# A nanobody against the helix and strand surface of a NO VEIN C-terminal domain

A helical glutamate, its charge set beside leucines and aromatic residues, distinguished the site studied here. The target was a Protein NO VEIN C-terminal domain-containing protein from Pinguiochrysidaceae, and the binder was a nanobody. Every structure and binding outcome below came from computation rather than experiment.

Target sequence: MGLGSGLDPRDKWKLGRWGEALVYEVLLARAAPGAKVRWMNAIEETRAPYDLLVETPEGNGRWRTTFIEVKTTAHPDKNVFEVSPAEYEFFQTGFQGGGSGNFHLYRVYANLAGAAGGVPRPRIVVVTDVARALELKAVKLCLAVMR

Starting nanobody: QVQLQESGGGLVAAGGSLRLSCAASGNIYIILYMGWYRQAPGKERELVASISLIGRTKYADSVKGRFTISRDNAKNTVYLAMASLKPEDTAVYYCAADAPSSGWVRVSSEDKFDYWGQGTQVTVSS

Residues were numbered sequentially along each chain, without an antibody numbering scheme. In the starting model, CDR2 hydrogen-bonded to the glutamate, target E25, while CDR3 lay along the strand containing target A35 and V37, and CDR1 met target Y24, W39 and I43. All mutations were made in the binder, each time on the running best.

## CDR3 and the helical glutamate

The first mutant, D111→R, changed a CDR3 aspartate that had no steady target contact. Taken alone, the mutation was predicted to give tighter binding than the starting design, and this mutant became the running best. The arginine made no steady contact either, so contacts did not explain the gain. Reversing the charge may have altered long-range electrostatics or the conformation of the loop.

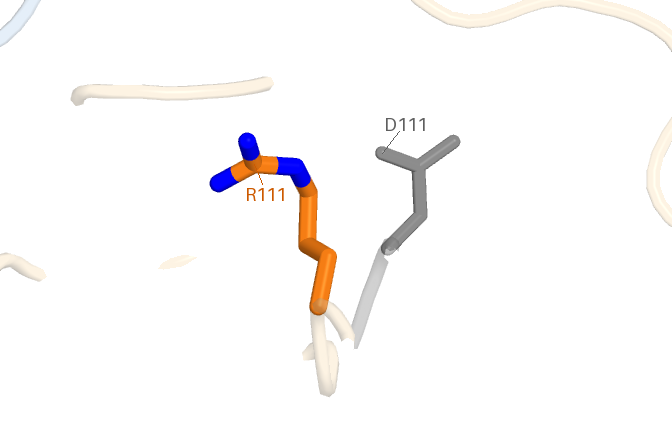
D111→R, with no target residue near enough to draw; close-ups show the old side chain in gray, the new one in orange and target residues in blue. Each close-up shows one of several predicted models, with close polar atoms joined by dashes; some don't hold up in repeat predictions, and the text doesn't count them.

S102→G removed a CDR3 side chain that rested against target I43, at a position whose backbone hydrogen-bonded to target R38. Following the mutation, the complex showed essentially unchanged predicted binding, and serine was kept. Glycine lost the I43 contact but preserved the backbone bond, while binder N73 gained a hydrogen bond to the backbone of target L3. The serine side chain apparently contributed little.

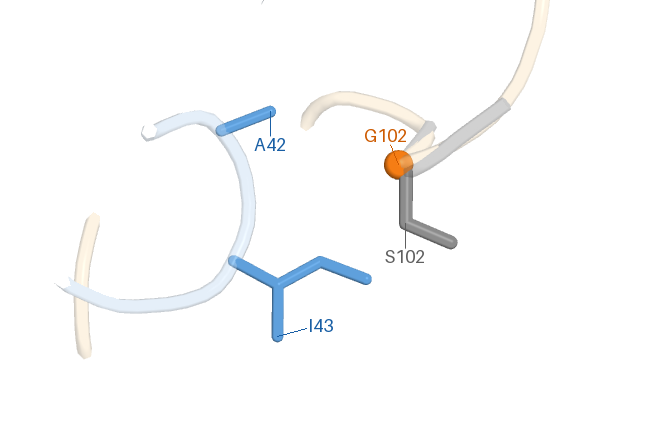
S102→G beside target A42 and I43.

S52→N replaced the CDR2 serine that hydrogen-bonded to target E25. Predicted binding dropped sharply, and the mutant was discarded. It could not be placed reliably on the target. Asparagine can also donate hydrogen bonds, but its greater size may have been incompatible with so close an approach to the carboxylate.

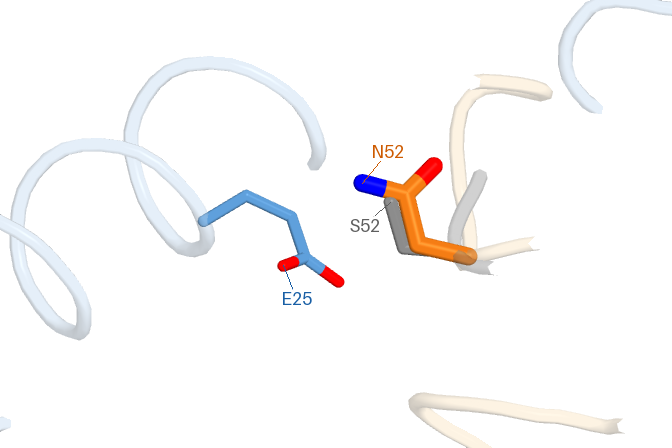
S52→N beside target E25.

G103→A added a methyl group to a CDR3 residue that only grazed target V37 and R38. Its computed effect on binding was strongly unfavorable, and no dependable complex emerged. Glycine was retained. It may have allowed a backbone conformation, or a closeness to the target strand, that alanine could not match.

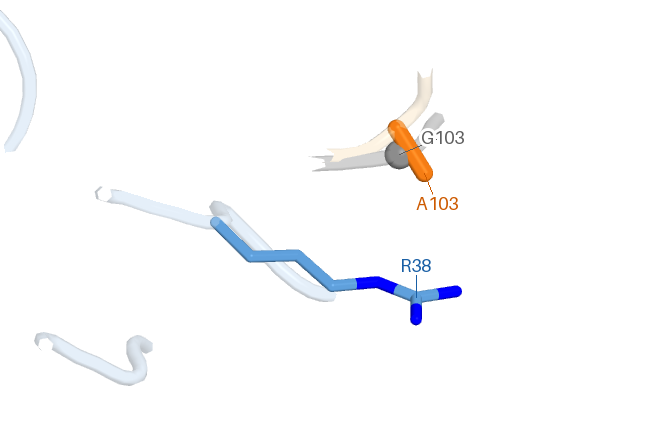
G103→A beside target R38.

V107→Y altered a CDR3 valine that nestled among target L28, A31 and A35 and formed a backbone-to-backbone hydrogen bond with A35. The prediction amounted to a large setback, with no trustworthy binding arrangement, so valine stayed. An aromatic ring was probably too bulky for this hydrophobic recess and may have disrupted the backbone pairing.

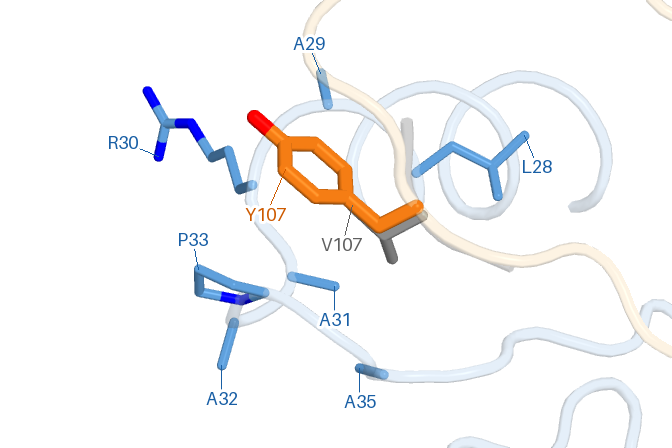
V107→Y with target L28, A29, R30, A31, A32, P33 and A35.

## CDR1, CDR2 and the strand face

Y29→F removed the hydroxyl from a CDR1 tyrosine that, in the running best, lay against target W13, A42, I43 and E44 and hydrogen-bonded to R17 and the N41 backbone. The mutant's affinity was estimated to be close to that of the running best, which remained in place. Phenylalanine gave up the hydrogen bonds and contacted target W13, R17, W39 and A42. The polar interactions thus seemed dispensable.

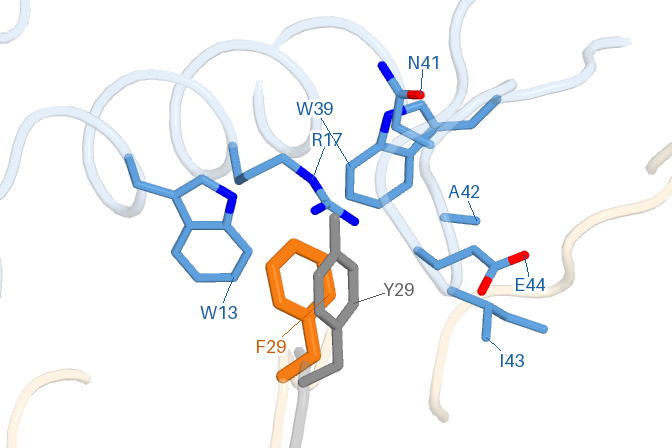
Y29→F with target W13, R17, W39, N41, A42, I43 and E44.

G55→V/W104→Q combined changes to a CDR2 glycine without steady contacts and a CDR3 tryptophan that covered target K36, V37, R38, L53 and E55. Together they were predicted to bind far less tightly than the running best, and neither was kept. The model offered no credible placement. Losing the broad indole surface was a plausible cause, although an effect of valine on CDR2 could not be excluded.

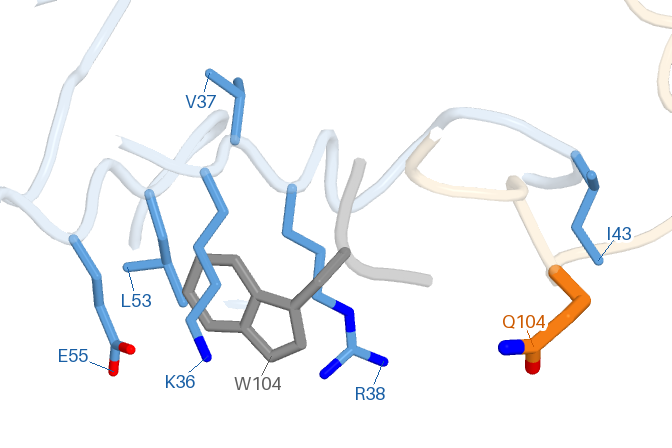
W104→Q, with the mutant laid onto the earlier design's pose, among target K36, V37, R38, I43, L53 and E55.

L53→P changed the binder's CDR2 leucine, which leaned on target W18. The resulting complex showed severely impaired predicted binding and an uncertain geometry, and the mutant was dropped. Proline restricts the backbone and lacks an amide hydrogen, so it may have distorted the segment facing target E25, to which this position's backbone had hydrogen-bonded in the starting model.

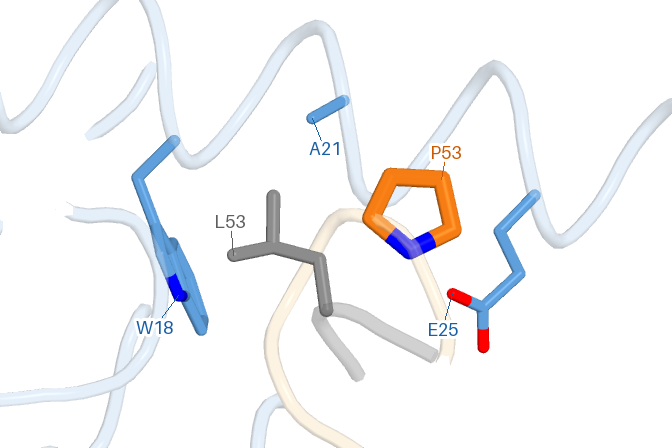
L53→P with target W18, A21 and E25.

Y29→I/Y33→D removed two CDR1 rings, the first lying across the target patch from W13 to E44 and the second against target E25. Computed binding stayed level, and the running best was unchanged. Isoleucine touched only target I43, and aspartate had no steady partner. The nanobody shifted, bringing its L32 against target L28 and its L53 and I54 against target A21, while its P100 and S102 lost contacts around target R38, A42 and I43. The new helix contacts may have offset these losses.

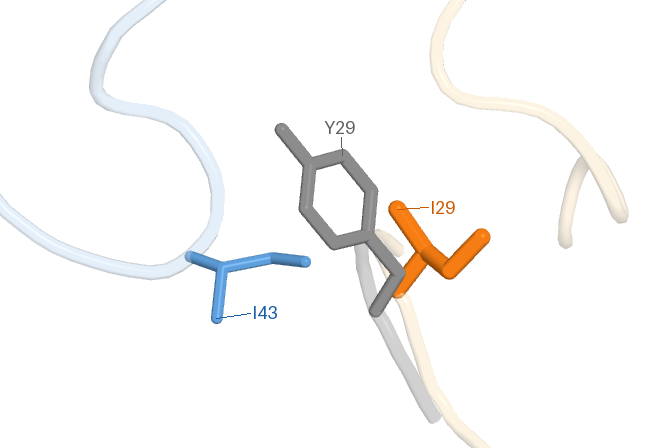
Y29→I beside target I43, with the old binder laid onto the new pose.

## CDR3 along the strand

V107→W returned to the valine seated among target L28, A31 and A35. The computed verdict was strongly unfavorable, the nanobody could not be positioned with confidence, and valine was again retained. Together with the tyrosine result, this suggested a recess too small for aromatic side chains.

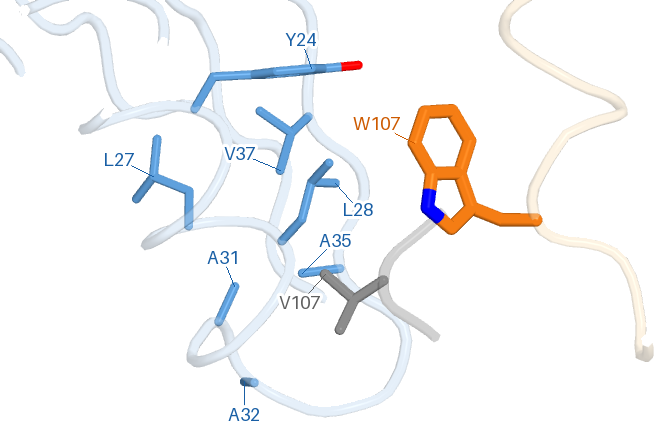
V107→W, with the mutant laid onto the earlier design's pose, among target Y24, L27, L28, A31, A32, A35 and V37.

S102→G/F113→M changed the serine next to target R38 and I43 along with a CDR3 phenylalanine that had no steady target contact. In sum, the predicted change was neutral, and neither mutation was adopted. Glycine again kept the backbone bond to R38, methionine found no steady partner, and binder Y33 lost contact with target E25. Neither original side chain appeared essential.

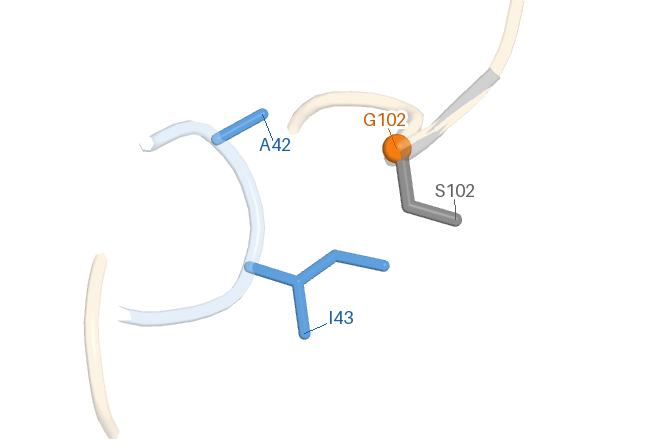
S102→G in the double mutant, beside target A42 and I43.

W104→P replaced only the tryptophan spanning target K36, V37, R38, L53 and E55. Affinity was estimated to be far lower than that of the running best, and the mutant, which yielded no reliable complex, was set aside. Both mutants lacking this indole had fared poorly, consistent with a need for broad coverage of the strands. Proline could also have bent the backbone next to binder V105, which paired with target V37.

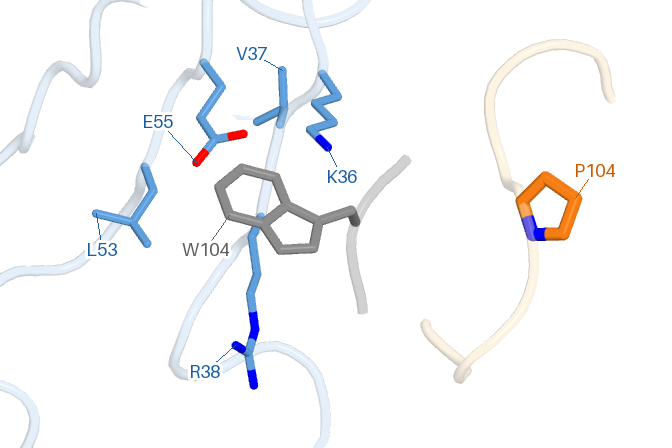
W104→P, with the mutant laid onto the earlier design's pose, among target K36, V37, R38, L53 and E55.

## The margins of the interface

G55→E/S108→Y enlarged the CDR2 glycine that lacked steady contacts and a CDR3 serine that brushed target L28. This mutant was predicted to bind far more tightly and became the running best, with D111→R still in place. The glutamate hydrogen-bonded to the backbone of target S5, while the tyrosine only skimmed target L28 and P33.

The nanobody also shifted. Its L32, I54 and V107 gained contacts with target L28, A21 and A32, respectively, while its Y29 lost target N41 and E44 and its Y33 lost target E25. The new hydrogen bond and additional hydrophobic contact might explain the gain, but neither mutation could be credited separately.

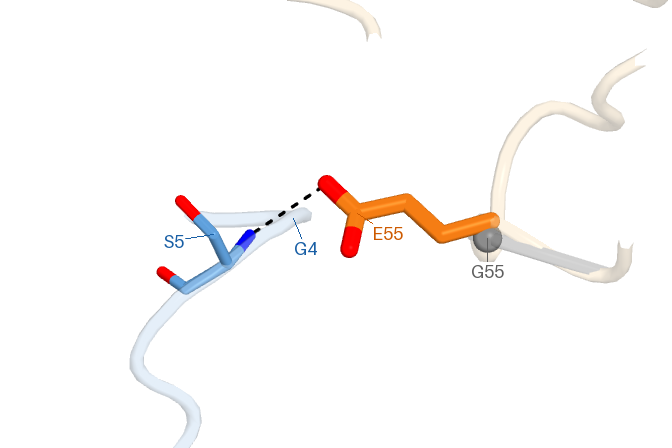
G55→E beside target G4 and S5, with the old binder laid onto the new pose.

S102→G/R106→S changed a serine that now had no steady contact and a CDR3 arginine that lay against target G34. The complex showed impaired predicted binding, and the pair was rejected. Glycine bonded through its backbone to target R38, and the new serine only lightly touched target L28, A35 and K36. In a shifted pose, binder Y29 recovered contacts, but binder L32 left target L28, V107 left target A31, and the L53 backbone lost its bond to target E25. Because S102→G had been neutral earlier, suspicion fell on R106→S, although the background had since changed.

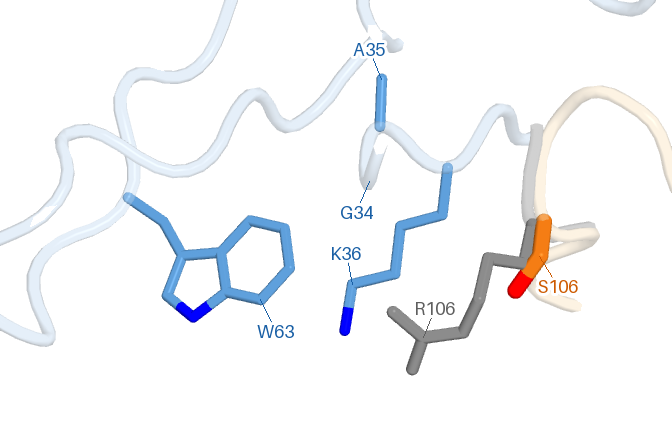
R106→S, made together with S102→G, beside target G34, A35, K36 and W63.

I28→V/R106→S shortened a CDR1 isoleucine without steady contacts and the same arginine beside target G34. Predicted binding fell, so the running best stood. Valine found no steady partner, and serine again made only glancing contacts. The nanobody shifted, gaining contacts with target W13, W39 and E44, but its L32, I54 and V107 separated from target L28, A21 and A31. The recurring losses suggested that arginine helped maintain the pose, though R106→S was never tested alone.

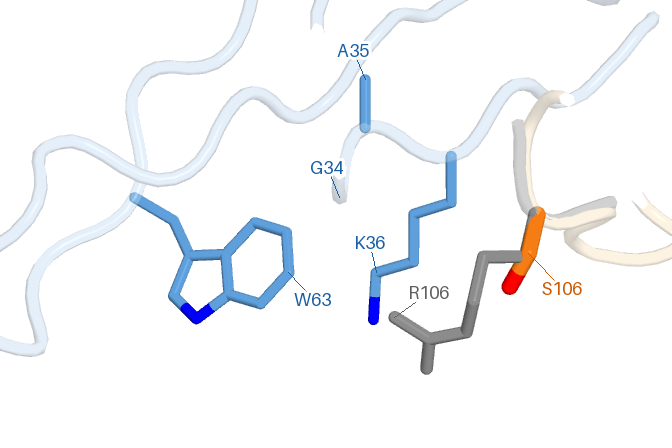
R106→S, made together with I28→V, beside target G34, A35, K36 and W63.

## The assembled interface

The best design overall carried G55→E/S108→Y/D111→R. It was predicted to bind far better than the starting nanobody, with moderate confidence in the modelled interface.

Final nanobody: QVQLQESGGGLVAAGGSLRLSCAASGNIYIILYMGWYRQAPGKERELVASISLIERTKYADSVKGRFTISRDNAKNTVYLAMASLKPEDTAVYYCAADAPSSGWVRVYSERKFDYWGQGTQVTVSS

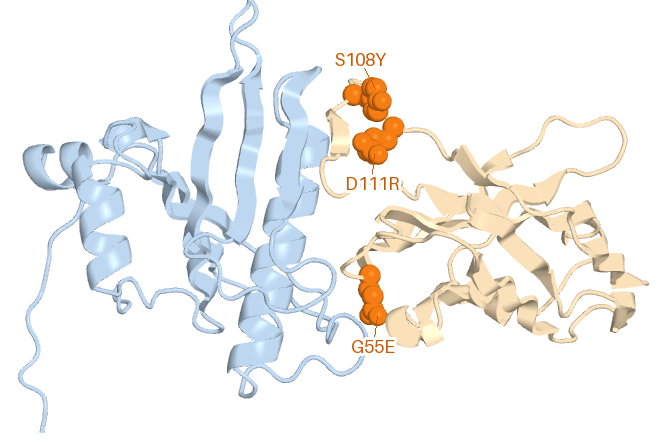
The final complex, with the target in pale blue, the binder in pale orange and side chains that differ from the start as orange spheres.

## What the target asked of a binder

The predictions favored a CDR3 that paired its backbone with the target strand, through binder V105 at target V37 and binder V107 at target G34 and A35. They favored glycine at binder position 103, a broad tryptophan at 104 and compact valine at 107, with arginine probably preferable to serine at 106.

At target E25, the favored arrangement combined a small serine at binder position 52, backbone hydrogen bonds from L53 and I54, and a salt bridge from R56. Hydrophobic binder residues L32 and I54 covered the surrounding helix. Glutamate at 55 and tyrosine at 108 were favored as a pair, and arginine at 111 for reasons the contacts left open. Binder positions 29, 33, 102 and 113 tolerated the substitutions tried in the earlier pose.

The changes to avoid, according to the predictions, were enlarging binder residues 52 or 103, placing proline at 53 or 104, and putting an aromatic ring at 107.